# Editing an antibody against an acylphosphatase

The target was an acylphosphatase from Actinomycetota: MENNSQDTALIRRRLLISGRVQGVWFRDSCSAQARENGVFGWVRNTPNGAVEAVFEGAPEDVERLIEWSKSGPTHAVVESVEVEIEEHEGLSEFWIK

The starting binder was an antibody Fv: VH: QVQLQESGPGLVAPSQSLSITCTVSGFSLTDYYVNWVRQPPGKGLEWLGMIWGDGRTSYNSALKSRLSISKDNSKSQVFLKMNSLHTDDTARYYCAREDDSDLEYWGQGTTLTVSS VL: DIVLTQSPASLSASVGETVTITCRASGNIYNDLAWYQQKQGKSPQLLVYYASNLADGVPSRFSGSGSGTQYSLKINSLQPEDFGSYYCQHAYVNSITFGGGTKLEIK

Co-folded model of the target and the binder:
């Protein structure tokens, strides 16, 4: 029993998700996944056809959402996911921008 | 066609409260974010706050204690309220629709003068 | 909170000149930056979004560029209708920030 051993720093990751990822409900699906996993942040479409997202939360939860992003929703064709490490900002909601 | 139009009292005494209405047409308030921005005479733009399609609100931290934004989706109206007015709240007040992080559609603005 | 610092605060130029206005962000904003033009007595109008994309109807003499923390608006061959004020803007997750503005005046 390790009740007092949890001093897990929350993390923040920025993703750039490329491929056929707009017009396939990616943002809605991402928001639902974030809520299901207790992840905060936001997701948006970019004018150049990508999806950009920020995920904040416990490392395992954020990594799970990053892994989901590599496939995305059923009709998405994800070609790449670029991940950048950022300093945690303390977001407490998930938003579609 | 997307339109926003602000209406307000024009002239208000200090310490009183402001209420400005933004009436929108050409879109549903459940689908888009609406922002309030003000501009004192001869000065720059200052963001005041926003209301999301689902009704969540966010405010400029410097003004947060005095601001309240609400809406009536069925009337296509967004409301800005500001308490405890000072003369430096004199400004032109705008509402604007946010599209993908930018403000493409603005109202004409309405001028508020705070003076005794 | 991201702070946007515009420079210069004011600029005098002649018709036909090329000018550049800069906007520096206090942290990386990943091209999430818009530019607005405001003529005297009018509402702001969107010129550029996502750092470099021209809004509909904006003349090609306007261009936006930059990345990271450094962004610019360039106006080639100034026309009389280009004089006015210019603002950069960044949208956070739950807020919007404007730069302090640049007043472009006829010399």
């Amino acid at each position: 029993m390790e009740n007092n051993s949890q001093d897990t720093a929350l993390i923040r990751r920025r993703l750039l998700i490329s491929g056929r990822v707009q017009g396939v409900w990616f943002r809605d699906s991402c928001s639902a996944q974030a809520r299901e996993n207790g992840v905060f942040g936001w997701v948006r479409n970019t004018p150049n056809g990508a999806v950009e997202a920020v995920f904040e939360g416990a490392p395992e939860d954020v990594e799970r959402l990053i892994e989901w992003s590599k496939s995305g929703p059923t009709h998405a064709v994800v070609e790449s996911v670029e991940v950048e490490i950022e300093e945690h900002e303390g977001l407490s909601e998930f938003w579609i921008k | 066609q997307v339109q926003l139009q602000e209406s307000g009292p024009g002239l208000v005494a200090p310490s009183q409260s402001l209420s400005i209405t933004c009436t929108v047409s050409g879109f549903s308030l459940t689908d888009y974010y609406v922002n309030w921005v003000r501009q004192p005479p001869g000065k720059g733009l200052e963001w005041l706050g926003m209301i999301w399609g689902d009704g969540r609100t966010s405010y400029n931290s410097a003004l947060k204690s005095r601001l309240s934004i609400s809406k009536d989706n069925s009337k296509s109206q967004v409301f800005l309220k500001m308490n405890s007015l000072h003369t430096d709240d004199t400004a032109r007040y705008y509402c604007a629709r946010e599209d993908d992080s930018d403000l493409e559609y603005w109202g004409q603005g309405t001028t508020l003068t705070v003076s005794s | 909170d991201i702070v946007l610092t515009q420079s210069p605060a004011s600029l005098s130029a002649s018709v036909g000149e090329t000018v550049t206005i800069t906007c520096r962000a206090s942290g990386n904003i990943y091209n999430d930056l818009a530019w607005y033009q405001q003529k005297q007595g009018k509402s702001p109008q969107l010129l550029v979004y996502y750092a470099s994309n021209l809004a509909d109807g904006v003349p090609s003499r306007f261009s936006g560029s930059g990345s990271g923390t450094q962004y610019s608006l360039k106006i080639n061959s100034l026309q009389p209708e280009d004089f006015g004020s210019y603002y950069c803007q960044h949208a956070y997750v739950n807020s919007i920030t404007f730069g302090g503005g640049t007043k472009l005046e006829i010399k």

H: and L: mark heavy- and light-chain residues, numbered sequentially along each chain, and unprefixed residues belong to the target. All structures and binding effects were computed, not measured.

The site lay on the target's strands and adjoining loops. The heavy chain met the C-terminal stretch, E93 to I96, while the light chain reached R14, E84 and E86, along with W42, R44, P47 and K97. Each mutant was made from, and compared with, the baseline, meaning the best design so far.

## L:Y30H

With L:Y30H, predicted binding came out stronger than for the starting design. This CDR-L1 tyrosine had rested against R14, E84 and E86, hydrogen-bonding to both glutamates. Histidine let go of E86 but kept the other interactions, and L:Y92 settled against E89. A smaller polar ring may have suited this charged patch. The mutant became the baseline.

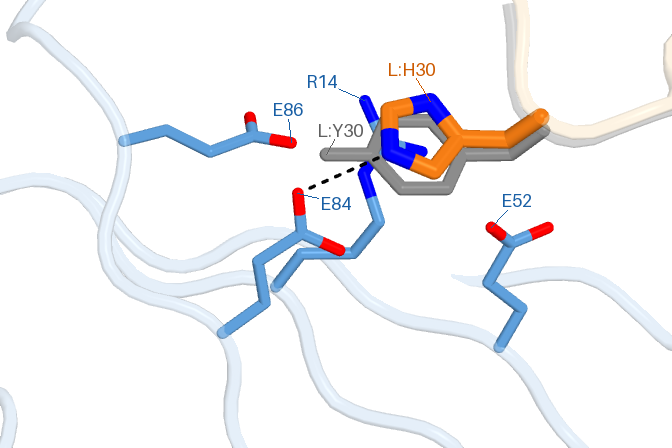
L:Y30H near R14, E52, E84 and E86, with the old side chain gray, the new one orange and target residues blue. Only one of the repeated predictions is pictured each time, with dashes for its possible hydrogen bonds; the description keeps to bonds found in a majority of the models.

## H:R56E and H:S101A

The binder was changed by H:R56E and H:S101A, and a large impairment was predicted. In CDR-H2, H:R56 had formed a salt bridge with E93 and lain against W95. In CDR-H3, H:S101 had hydrogen-bonded to R44. The mutant could not be placed reliably, but glutamate might repel E93, and alanine lacks serine's hydroxyl. Neither edit was kept.

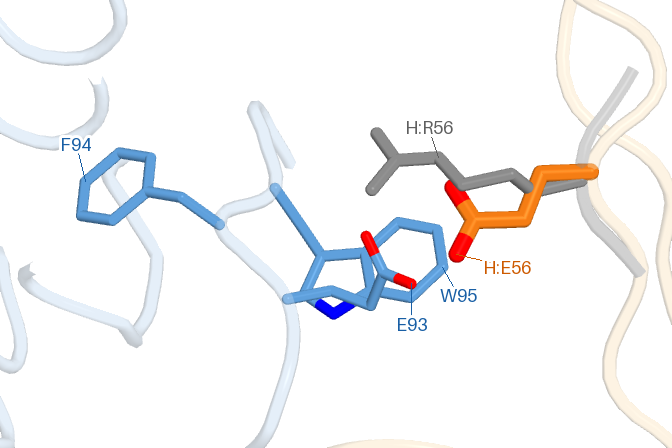
H:R56E near E93, F94 and W95, with the mutant laid onto the baseline's pose.

## L:H30E and L:N94I

L:H30E with L:N94I yielded a binder expected to grip far less firmly than the baseline. Its position on the target was uncertain. Replacing the histidine beside E84 with another acid may have caused repulsion, although the edit at L:N94, a CDR-L3 residue without a steady contact, could also have mattered. Both were dropped.

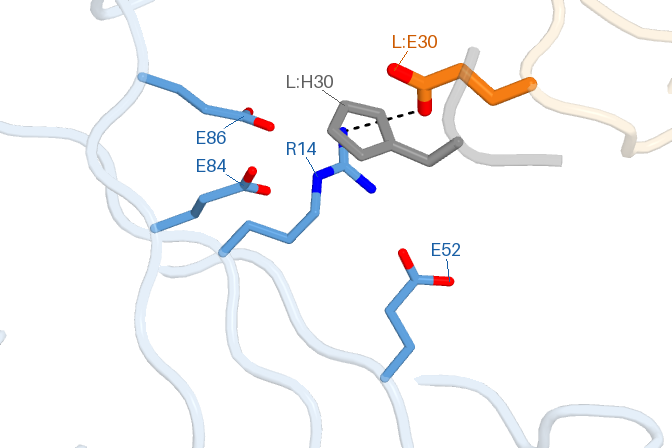
L:H30E near R14, E52, E84 and E86.

## H:R56Y and L:Y92S

The H:R56Y and L:Y92S mutant was predicted to bind much more weakly. No dependable pose emerged. Tyrosine could not reproduce arginine's salt bridge with E93, and serine removed the CDR-L3 side chain that had touched and hydrogen-bonded to E89. Either loss might have contributed, and the baseline stood.

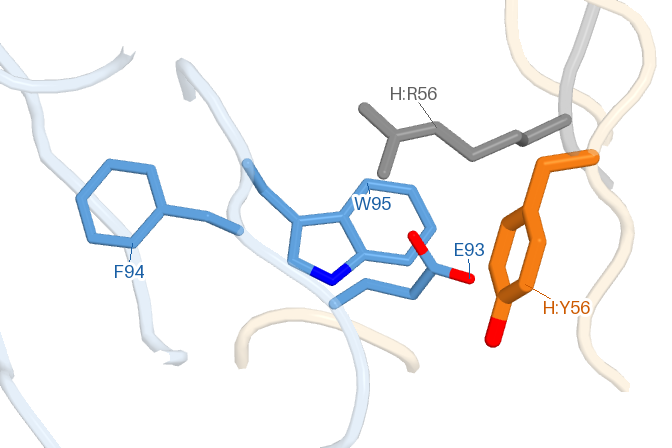
H:R56Y near E93, F94 and W95.

## H:R56F and L:Y50W

With H:R56F and L:Y50W, computed binding came out far weaker, and the pose was unresolved. Phenylalanine offered E93 no countercharge. In CDR-L2, L:Y50 had sat against T46 and P47, where tryptophan may have been too bulky. The pair was discarded.

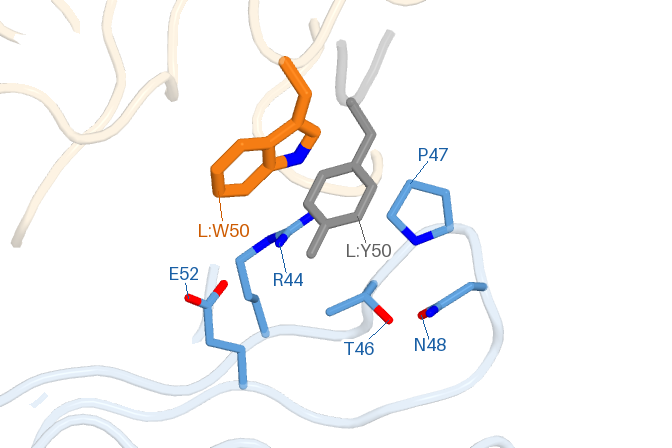
L:Y50W near R44, T46, P47, N48 and E52.

## L:V93L

The binder was changed by L:V93L alone, and the prediction was impaired binding. This CDR-L3 valine had nestled against W42, W95 and K97. The leucine mutant had no trustworthy pose. Since both residues are hydrophobic, shape was the likelier problem, with leucine perhaps too long for the space. Valine stayed.

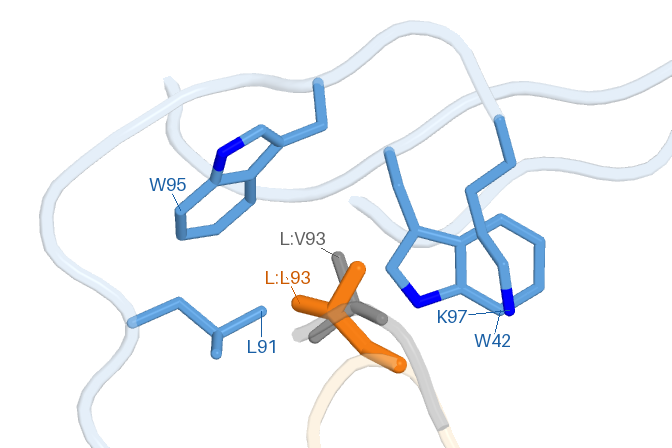
L:V93L near W42, L91, W95 and K97.

## H:D100A and L:N53F

H:D100A with L:N53F yielded a binder predicted to grip more firmly. In CDR-L2, asparagine had only grazed P47, whereas phenylalanine lay against P47 and N48. Aromatic rings often pair well with proline. In CDR-H3, the aspartate had just brushed R27, and alanine just brushed R44. L:Y92 lost its hold on E89. Neither edit could be credited alone, and both entered the baseline.

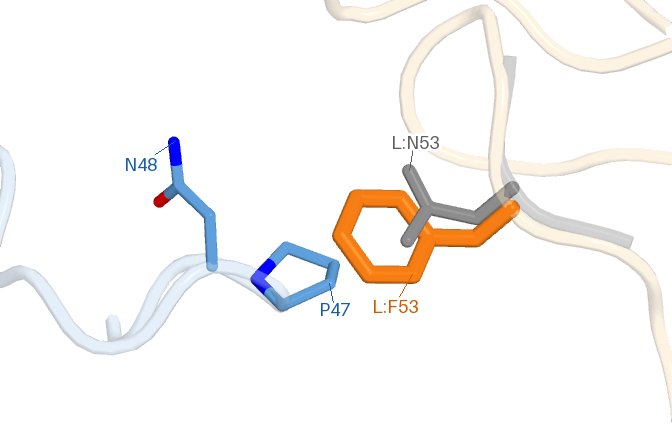
L:N53F near P47 and N48.

## H:R56W and L:D32V

Combining H:R56W with L:D32V was predicted to be severely detrimental. The mutant's placement was unreliable, but the edits removed charged partners from both chains: H:R56 had paired with E93, and L:D32 in CDR-L1 with R44 and K97. Hydrophobic replacements probably left those target charges poorly compensated. Neither was retained.

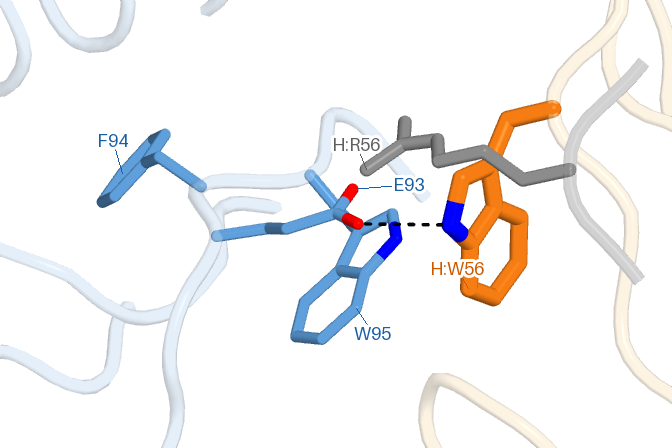
H:R56W near E93, F94 and W95.

## L:H30R and L:F53V

With L:H30R and L:F53V, modelled binding came out weaker. Arginine formed salt bridges with E84 and E86 but brought its positive charge close to R14. Valine kept P47 and lost N48. Elsewhere, contacts with F94, E89 and L91 appeared, while others with R44, T46 and K97 disappeared. Repulsion or reduced packing may have outweighed the new bridges, and the baseline was unchanged.

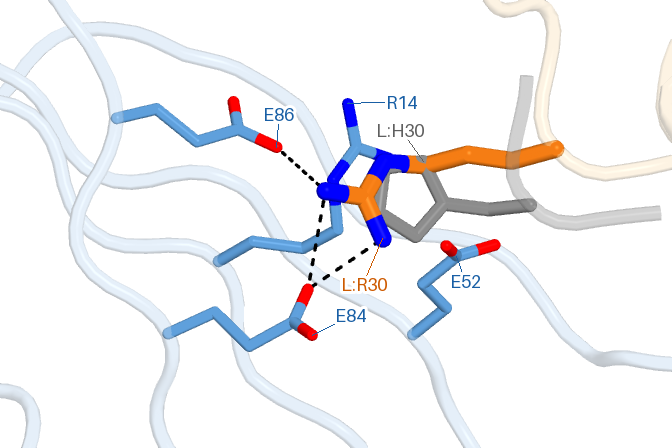
L:H30R near R14, E52, E84 and E86.

## H:R56L

The binder was changed by H:R56L alone, and the expected result was weaker binding. Leucine still lay against W95 and touched E93, but the salt bridge was gone. This isolated edit suggested that arginine's charge mattered beyond its packing, consistent with the earlier paired replacements. Arginine was kept.

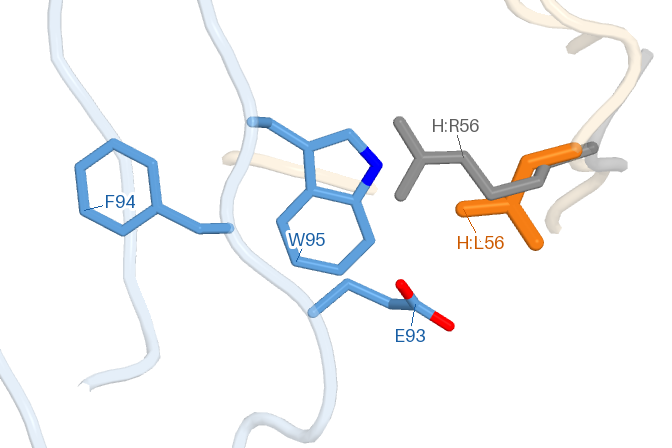
H:R56L near E93, F94 and W95.

## H:S101N and L:Y50E

H:S101N with L:Y50E yielded a binder modelled to grip far less firmly. Asparagine only skimmed R44 and K97, losing serine's hydrogen bond to R44. Glutamate formed a salt bridge with R44 and kept P47, but gave up tyrosine's contact with T46. The pose shifted, costing L:D32 its R44 bridge, L:H30 its packing against E84 and L:F53 its N48 contact. One new charge pair apparently could not repay that disruption, and both edits were dropped.

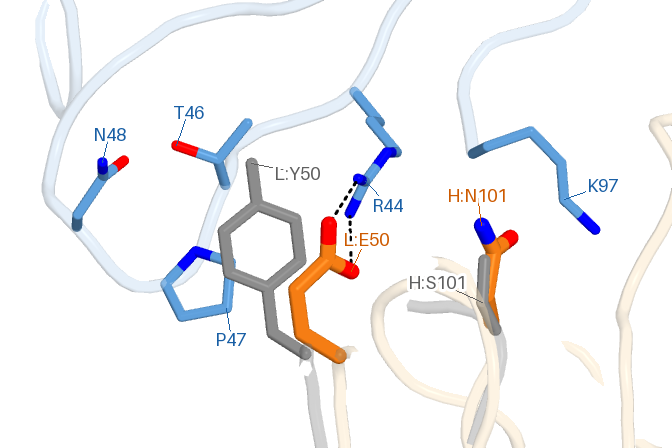
L:Y50E and H:S101N near R44, T46, P47, N48 and K97.

## L:Y50R and L:A91L

The L:Y50R and L:A91L mutant was computed to bind much more weakly. Its pose remained uncertain. Arginine replaced a ring resting on R44, T46 and P47, and might have repelled R44. Leucine added bulk in CDR-L3, where alanine had lightly touched K97. The baseline stood.

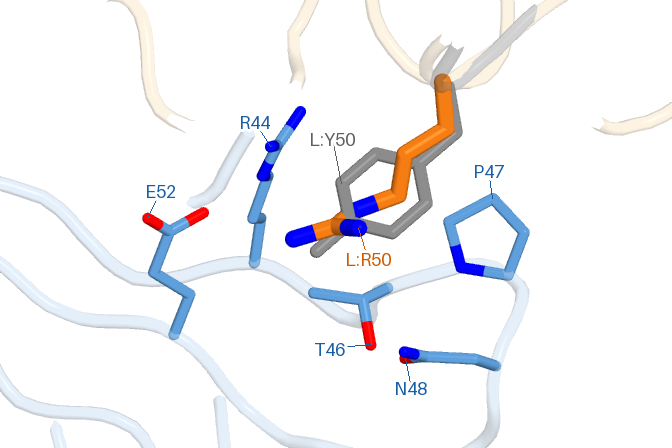
L:Y50R near R44, T46, P47, N48 and E52, with the mutant laid onto the baseline's pose.

## L:Y92D and L:N94P

With L:Y92D and L:N94P, predicted binding came out stronger. Proline rested against W95, where asparagine had made no steady contact, and may also have stiffened CDR-L3. Aspartate replaced a tyrosine that by then only grazed K97, and sat near the like-charged E89, so it was not necessarily helpful itself. H:R56 gained a hydrogen bond to the F94 backbone and the L:A91 backbone gained one to K97, while H:S101 lost its bond to R44. Both edits were carried forward.

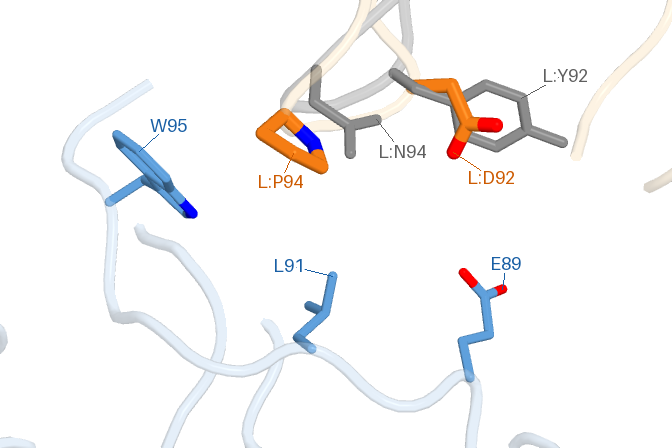
L:Y92D and L:N94P near E89, L91 and W95.

## H:S58A

The binder was changed by H:S58A, and enhanced binding was predicted. Neither side chain at this CDR-H2 position steadily touched the target. K97 changed partners, gaining a salt bridge with H:E98 and losing its bonds to L:D32 and the L:A91 backbone. The effect was presumably indirect, and the contacts did not explain it. This mutant became the baseline.

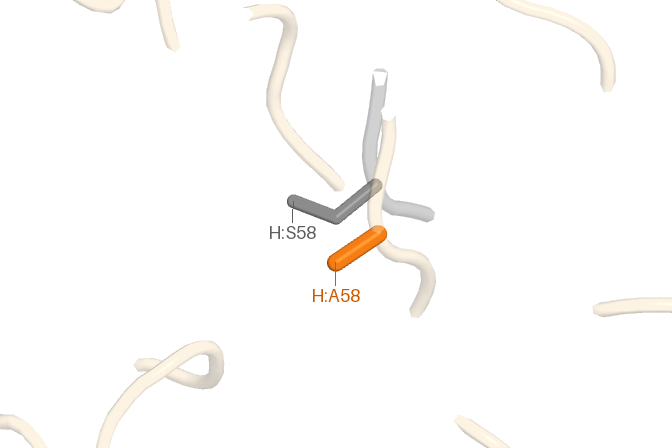
H:S58A, with no target residue close enough to be drawn.

## H:W52V and L:H30T

H:W52V with L:H30T yielded a binder expected to grip much less firmly. In CDR-H2, valine sat against W95, which tryptophan had hardly touched. Threonine hydrogen-bonded to E52 but gave up histidine's contacts with R14 and E84. That loss may have been costly, though removing the large tryptophan could also have unsettled its loop. Neither edit was kept.

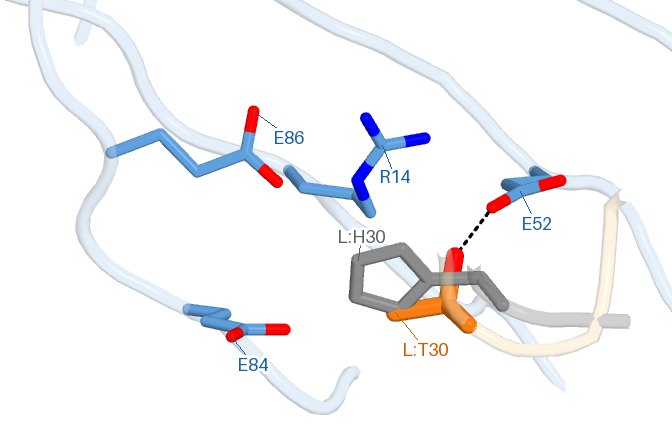
L:H30T near R14, E52, E84 and E86.

## The resulting design

The best design carried H:S58A, H:D100A, L:Y30H, L:N53F, L:Y92D and L:N94P. It was predicted to bind far better than the start, with a confidently modelled interface.

Final sequence: VH: QVQLQESGPGLVAPSQSLSITCTVSGFSLTDYYVNWVRQPPGKGLEWLGMIWGDGRTAYNSALKSRLSISKDNSKSQVFLKMNSLHTDDTARYYCAREDASDLEYWGQGTTLTVSS VL: DIVLTQSPASLSASVGETVTITCRASGNIHNDLAWYQQKQGKSPQLLVYYASFLADGVPSRFSGSGSGTQYSLKINSLQPEDFGSYYCQHADVPSITFGGGTKLEIK

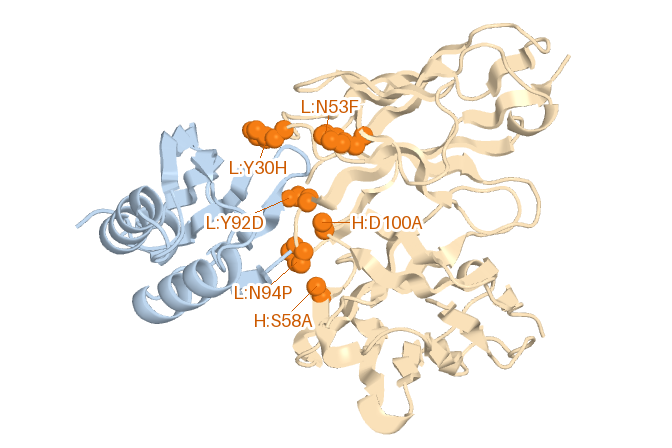
The final complex, with the target pale blue, the binder pale orange and side chains that differ from the start as orange spheres.

## What this target wants

The predictions favored nonpolar packing around W95, supplied by H:Y33, H:M50, L:V93 and L:P94, with compact valine preferred to leucine at L:93. H:Y33 also hydrogen-bonded to the I96 backbone. Around P47 they favored the aromatic rings of L:Y49, L:Y50 and L:F53, and between R14 and E84 they favored histidine at L:30.

Charge pairs completed the modelled interface: H:R56 with E93, L:D32 with R44, and H:E98 with K97. Of these, the arginine had the clearest support, since replacing it alone weakened predicted binding.

The predictions argued against removing that arginine, lengthening L:V93, or introducing a charge at L:30 or L:50. The last warning was less certain, because those edits came in pairs, but in both regions a mutant gained salt bridges and still fared worse.